# Design review: a minibinder for phosphoribosyl-ATP pyrophosphatase

The target was phosphoribosyl-ATP pyrophosphatase from Alphaproteobacteria.

Target sequence: MGKSSKKTGKAKHPHTLDALYEVIVSRKKADPDESYTARLFSKGTAKIAQKLGEESVETVIEAMRKDKKLLAEESADLLYHLLVLWADRKVAPEDVWRILEKRRKI

Starting binder: QSWDAMERRFARKNGGLLSDRPVDAEEVSRAVSETLRLLFELGPAPVDEIAAEFRRYKRRQRQ

A model of the two together, with the target as the first chain:
């Protein structure tokens, strides 16, 4: 059962961002009066982009404040809103990972 | 575990669900750019005051 070489071991525990994206997509049809995610989708791309920009500023603030806990918290919020933007624009995380993998290869 | 708690946390952080107010591009752009400009010009020493001003802007977006 050596792990090292097979890809199957990863399939049981998807990366956190991939799991989060699946939840975000599942909330597209949820009630916007009961789900923050559904509300974001109902408000549209400009509002989602506004929230993403705001979380980016919050992240910069916490980096300059030298508070590792708050920086991690704002980074998580930033990643969440980025994933919502991807879902809104129908960009799958796999597309982004593929691009990063291409940039890693020589 | 369930990601429902994460969604409730975001709603709480934003003071509830997002308001019906449309995006005001000039207000958003000004708040973002002024906050970053002050951080870069003045450095980290006044970061708490700069953050408080940005937080006031964010609170207005919830209304």
């Amino acid at each position: 059962m050596g792990k090292s070489s097979k890809k199957t071991g990863k399939a049981k525990h998807p990366h956190t961002l991939d799991a989060l994206y699946e939840v975000i997509v599942s909330r597209k049809k949820a009630d916007p009066d009961e789900s923050y995610t559904a509300r974001l989708f109902s408000k549209g791309t400009a509002k989602i982009a506004q929230k993403l920009g705001e979380e980016s500023v919050e992240t910069v603030i916490e980096a300059m404040r030298k508070d590792k806990k708050l920086l991690a918290e704002e980074s998580a919020d930033l990643l969440y809103h980025l994933l919502v933007l991807w879902a809104d624009r129908k960009v799958a995380p796999e597309d982004v990972w593929r691009i990063l993998e291409k940039r890693r290869k020589i | 575990q369930s990601w429902d708690a994460m969604e409730r946390r975001f709603a709480r952080k934003n003071g509830g669900l997002l308001s019906d107010r449309p995006v005001d591009a000039e207000e958003v752009s000004r708040a973002v750019s002024e906050t970053l400009r002050l951080l870069f010009e003045l450095g980290p020493a006044p970061v708490d005051e700069i953050a408080a001003e940005f937080r006031r802007y964010k609170r207005r977006q919830r209304q």

Every structure and effect reported here came from computational prediction of the interface, not from measurement.

## F10L

F10L, in the binder's first helix, was predicted to be neutral. F10 had rested against target Y36, D77, Y80 and H81, and leucine reached all but H81. A smaller hydrophobic side chain apparently served this largely aromatic patch about as well as a ring. The starting binder remained the working design.

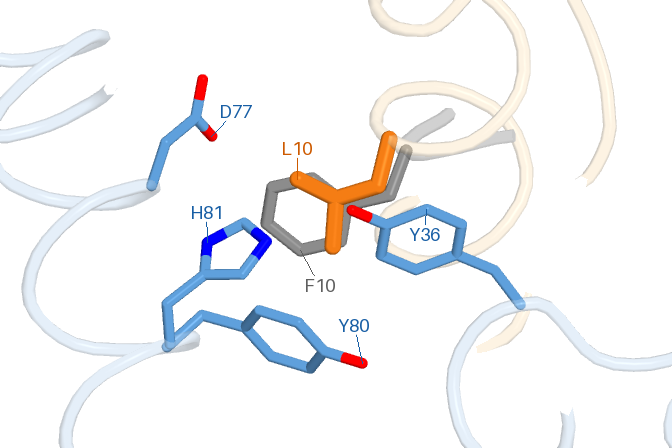
F10L beside target Y36, D77, Y80 and H81, with the old side chain gray, the new one orange and target residues blue. The close-ups each come from a single predicted structure, whose polar contacts are dashed; only those that persist from model to model count as bonds in the text.

## K58R

With K58R, in the third helix, computed binding went up. Lysine had formed salt bridges with target E55 and E58; arginine kept both and added packing and a salt bridge with E54. Its broad guanidinium group probably spanned this acidic cluster better, outweighing the like charge of nearby target K51. K58R entered the working design.

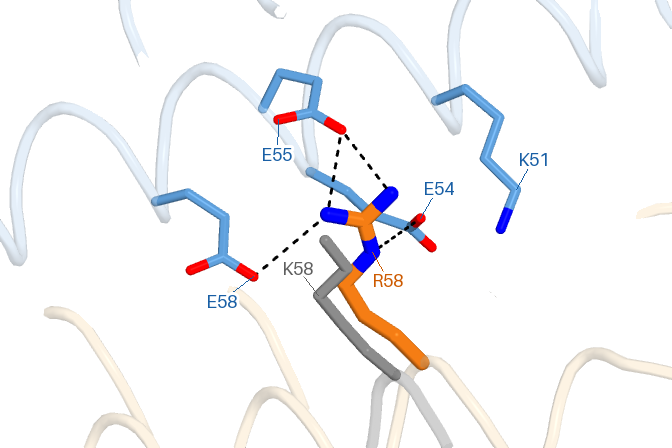
K58R with target K51, E54, E55 and E58.

## F10L/K13N/S19E/A51V

The F10L/K13N/S19E/A51V variant ranked far lower and was dropped. It could not be placed reliably on the target, leaving only the old contacts as evidence. Binder K13 had paired with target E55, E74 and D77, the S19 backbone had hydrogen-bonded to target K43, and A51 had touched target I61. Removing the lysine's charge was a plausible cause, but it was not tested separately.

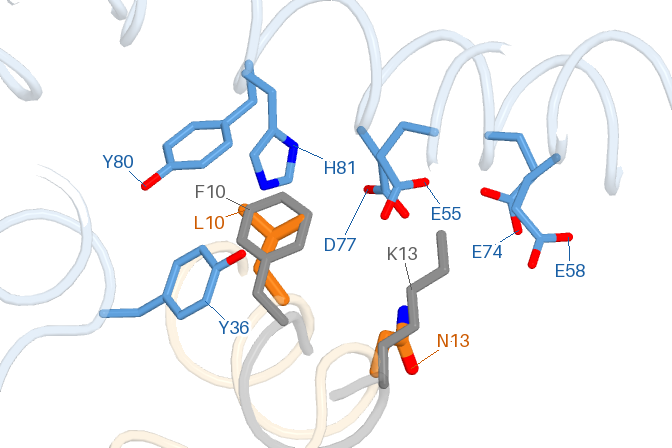
F10L and K13N with target Y36, E55, E74, D77, Y80 and H81.

## T35N

T35N, in the second helix, was predicted to be strongly deleterious and was not kept. Threonine had packed against target V57 and I61, whereas the variant gave no dependable complex. Asparagine lacks threonine's methyl group, and its polar amide was probably a poor partner for these aliphatic residues.

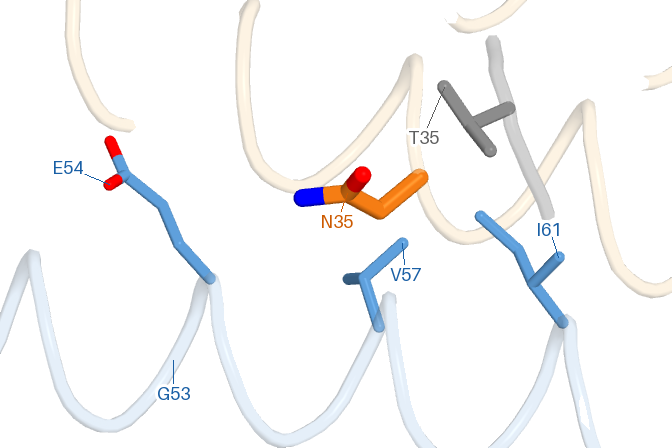
T35N, laid onto the earlier design's pose, with target G53, E54, V57 and I61.

## F54K/R62E

Computed binding fell sharply with F54K/R62E, and the pair was discarded. Binder F54 had lain across target E54, V57, E58 and I61, while R62, in the binder's tail, had no consistent partner. The variant's position on the target was uncertain. Losing the ring's broad hydrophobic contact seemed the likelier cause, although the charge reversal may have contributed.

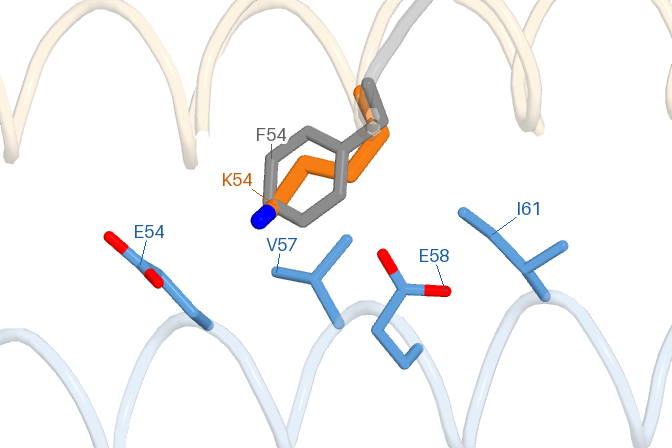
F54K with target E54, V57, E58 and I61.

## D4R/R9S/V47L/R58V

D4R/R9S/V47L/R58V was predicted to be very harmful, leaving the working design unchanged. No trustworthy arrangement of the two chains emerged. Previously, salt bridges had joined binder D4 to target R27, binder R9 to target E74 and D77, and binder R58 to the target's glutamate cluster, while binder V47 had leaned on target R65. Reversing or removing so many complementary charges could explain the decline, without singling out one replacement.

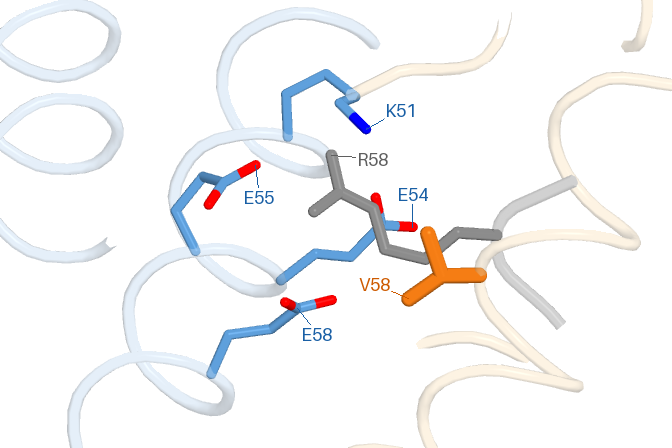
R58V with target K51, E54, E55 and E58.

## M6R

The first-helix replacement M6R ranked much lower and was rejected. Methionine had packed against target Y80, but arginine found no lasting partner, and binder R9 lost its salt bridges to target E74 and D77. A positive charge one turn from R9 may have disturbed how this helix sat, which could have mattered more than the missing methionine.

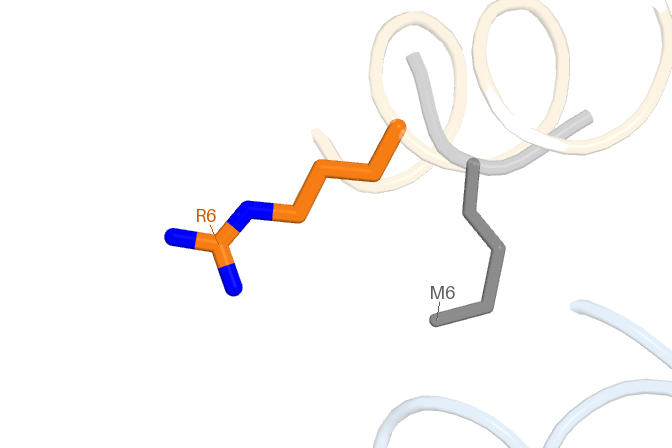
M6R, with the old binder laid onto the new pose and no target residue close enough to draw.

## F10L/P46R

Together, F10L/P46R was predicted to be beneficial. Leucine this time retained all of phenylalanine's neighbors, target Y36, D77, Y80 and H81. Binder position 46, in a loop, made no persistent contact as either proline or arginine, so the contacts did not explain the gain. The earlier neutral result for F10L pointed toward P46R, but that comparison preceded K58R. Both replacements were carried forward.

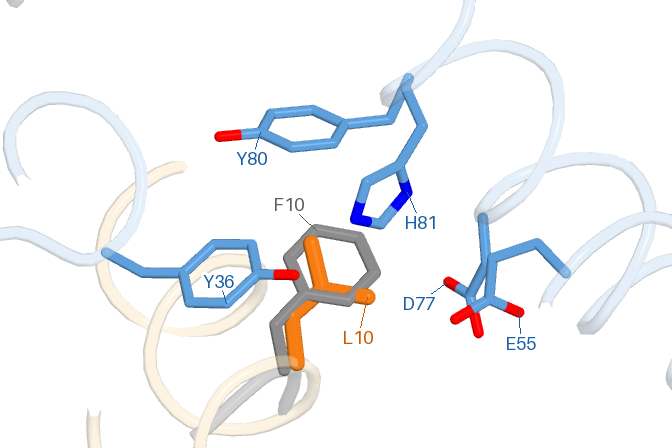
F10L with target Y36, E55, D77, Y80 and H81.

## D4N/E7A/R9A/V23A

With D4N/E7A/R9A/V23A, computed binding went down steeply, and none was retained. Binder E7 had formed a salt bridge with target R27 and hydrogen bonds with S35, T37 and the backbone of Y36 and T37; alanine only grazed R27 and Y36. D4N reduced another salt bridge with target R27 to a hydrogen bond, R9A removed pairing with target E73, E74 and D77, and V23A gave up most of the packing at target A46 and K47. The polar losses probably added up, though their shares were unresolved.

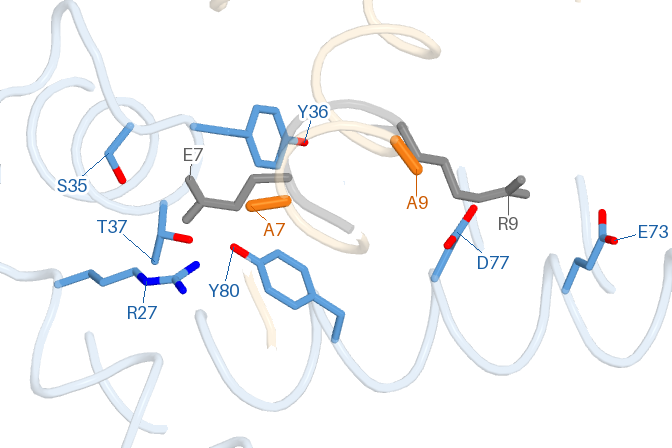
E7A and R9A with target R27, S35, Y36, T37, E73, D77 and Y80.

## L10P

L10P was predicted to be highly deleterious, so leucine stayed. Proline held none of the packing against target Y36, D77, Y80 and H81, and binder N14 lost its hydrogen bonds to target Y36 and K51. Because proline cannot donate a backbone hydrogen bond, it likely distorted the first helix as well as vacating the patch.

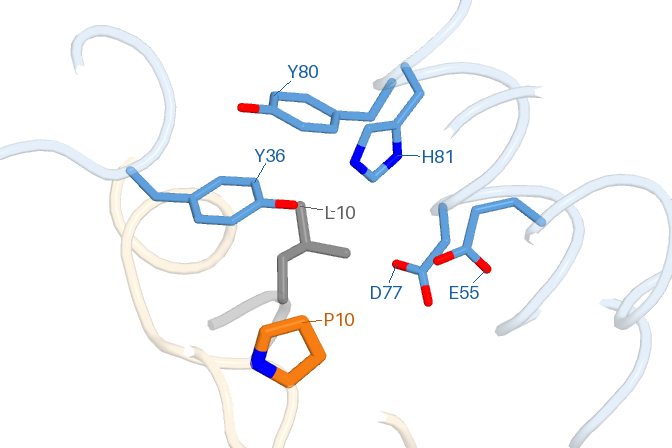
L10P with target Y36, E55, D77, Y80 and H81.

## V32Q

V32Q, in the second helix, left the ranking about where it was. Valine had contacted only target V57; glutamine also lay along G53 and E54 and hydrogen-bonded to the Q50 backbone. Meanwhile, binder Y57 lost its hold on target E54, and binder A51 left target I61. These gains and losses may have cancelled. The variant did not replace the working design.

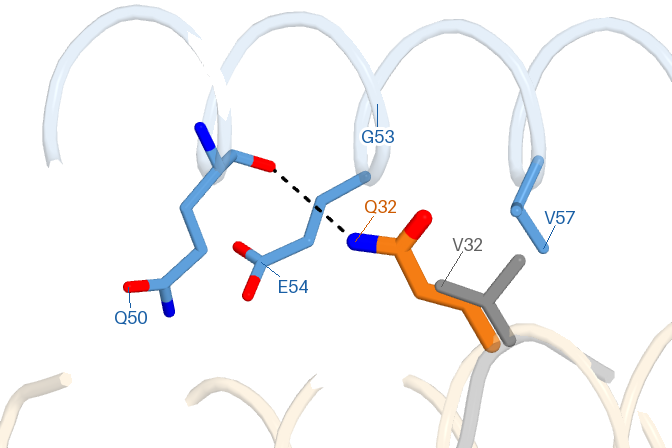
V32Q with target Q50, G53, E54 and V57.

## E7D/L17F/R21Q/F54I

The E7D/L17F/R21Q/F54I variant ranked far below the working design and was set aside. Its modelled placement was too uncertain to interpret. Aspartate may have been too short for E7's network around target R27 and S35, and isoleucine may have covered target V57 and I61 less well than F54. The loop replacements could also have mattered, since binder L17 had packed against target D33 and Y36, although binder R21 had only brushed target K47.

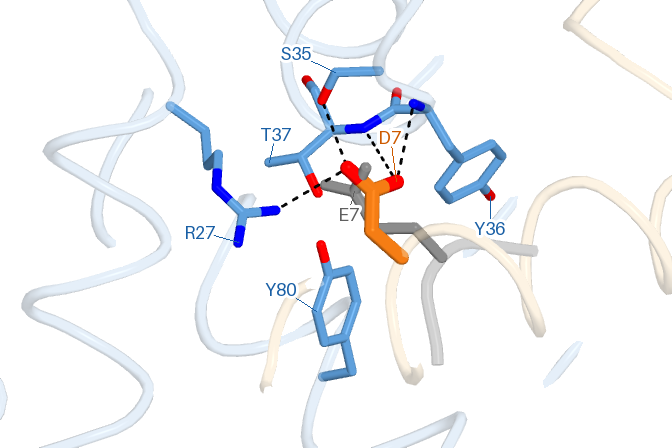
E7D with target R27, S35, Y36, T37 and Y80.

## A11K/R21Y/R55K/Y57L

A large drop in computed binding followed A11K/R21Y/R55K/Y57L, which was not adopted. No convincing bound structure was obtained. Of the binder residues replaced, only Y57 had made substantial contact, packing against and hydrogen-bonding to target E54. That contact had been lost without net cost in V32Q, so it offered an incomplete explanation. Crowding by the new K11 near target Y36 was another possibility.

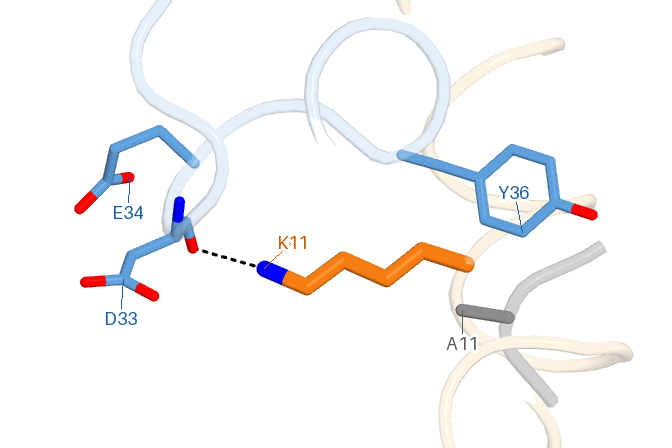
A11K with target D33, E34 and Y36.

## E7S/K13R/L36M/Y57K

E7S/K13R/L36M/Y57K was predicted to be severely harmful and went no further. Of binder E7's network, serine preserved only a hydrogen bond to the target Y36 backbone, and Y57K gave up the contact with target E54. By contrast, K13R maintained the salt bridges to target E55, E74 and D77, and L36M extended packing from target V60 to V57. Suspicion therefore fell mainly on E7S, and possibly Y57K, though neither was isolated.

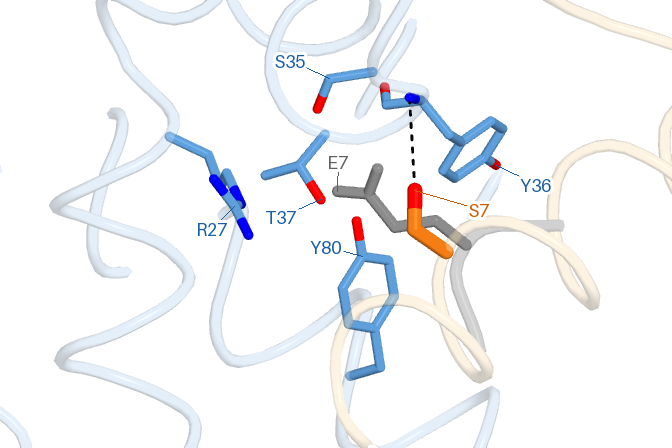
E7S with target R27, S35, Y36, T37 and Y80.

## M6E/V32Q/E53R/R56A

M6E/V32Q/E53R/R56A ranked higher and became the working design. Binder Q32 again hydrogen-bonded to the target Q50 backbone and packed along G53, E54 and V57. M6E gave up the contact with target Y80, while binder positions 53 and 56 had no regular partners before or after.

Since V32Q alone had been neutral, the contacts did not account for the gain, which belonged to the combination. The contrast with M6R suggested that charge mattered more than packing at binder position 6.

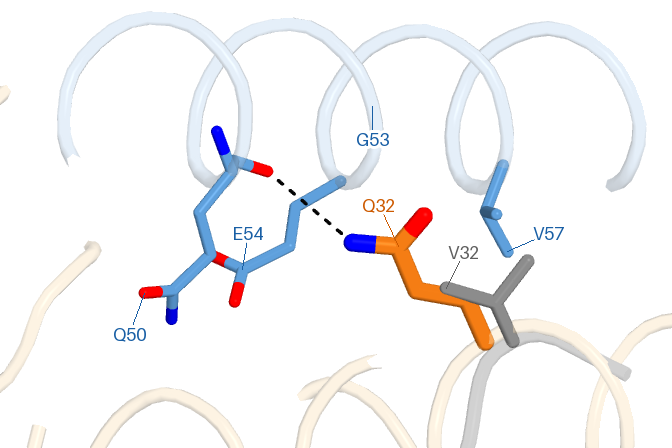
V32Q with target Q50, G53, E54 and V57.

## V28T/S29A

The second-helix pair V28T/S29A was predicted to be harmless, with no clear benefit. Threonine preserved valine's packing against target Q50 and added a hydrogen bond to it, while binder position 29 engaged nothing consistently in either form. The new bond may merely have replaced one with water. Neither replacement was kept.

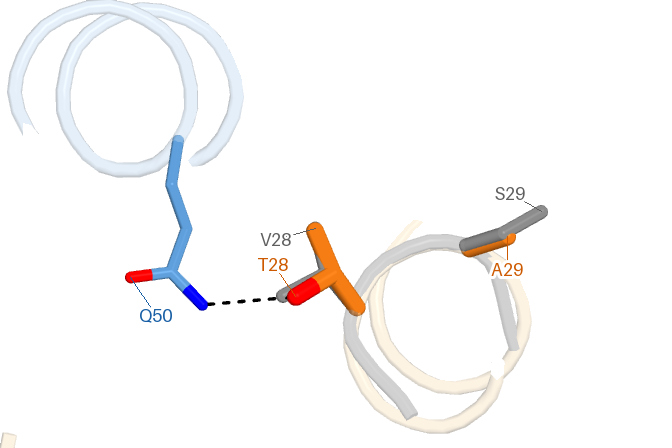
V28T and S29A with target Q50.

## The resulting design

The best design overall carried M6E/F10L/V32Q/P46R/E53R/R56A/K58R. It ranked far higher than the starting binder, and its interface was predicted with confidence.

Final binder: QSWDAEERRLARKNGGLLSDRPVDAEEVSRAQSETLRLLFELGPARVDEIAARFRAYRRRQRQ

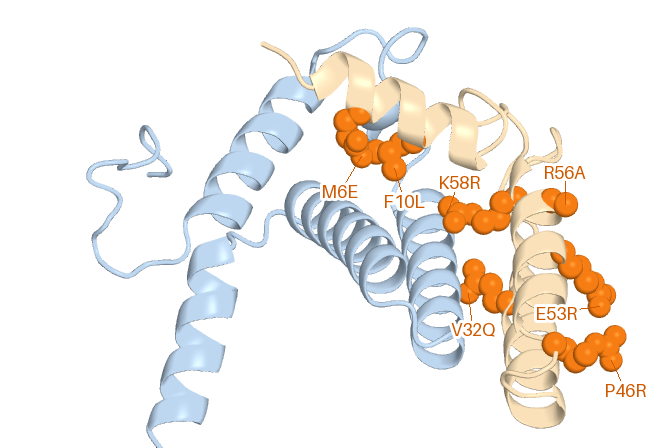
The final complex, with the target pale blue, the binder pale orange and side chains that differ from the start as orange spheres.

## What this target wants from a binder

The predictions favored complementary charges around a hydrophobic center. On the first helix, that meant binder D4 and a full-length glutamate at position 7 facing target R27, with E7 also bonding to the target's S35 to T37 segment. Positive side chains at binder positions 9 and 13 suited target D77 and its acidic neighbors. Arginine at binder position 58, against target E54, E55 and E58, was the only replacement predicted to help on its own.

For packing, the predictions favored leucine or phenylalanine at binder position 10 against target Y36 and Y80, and binder T35 and F54 on the target surface around V57 and I61. Binder W3, L17, L18, L36 and L39 supplied further hydrophobic contacts, though none was varied alone. Binder positions 28 and 32 tolerated polar residues that hydrogen-bonded to target Q50.

The predictions argued directly against arginine at binder position 6, proline at 10 and asparagine at 35. Less directly, from combined replacements, they discouraged shortening E7, replacing F54 or removing the binder's paired charges.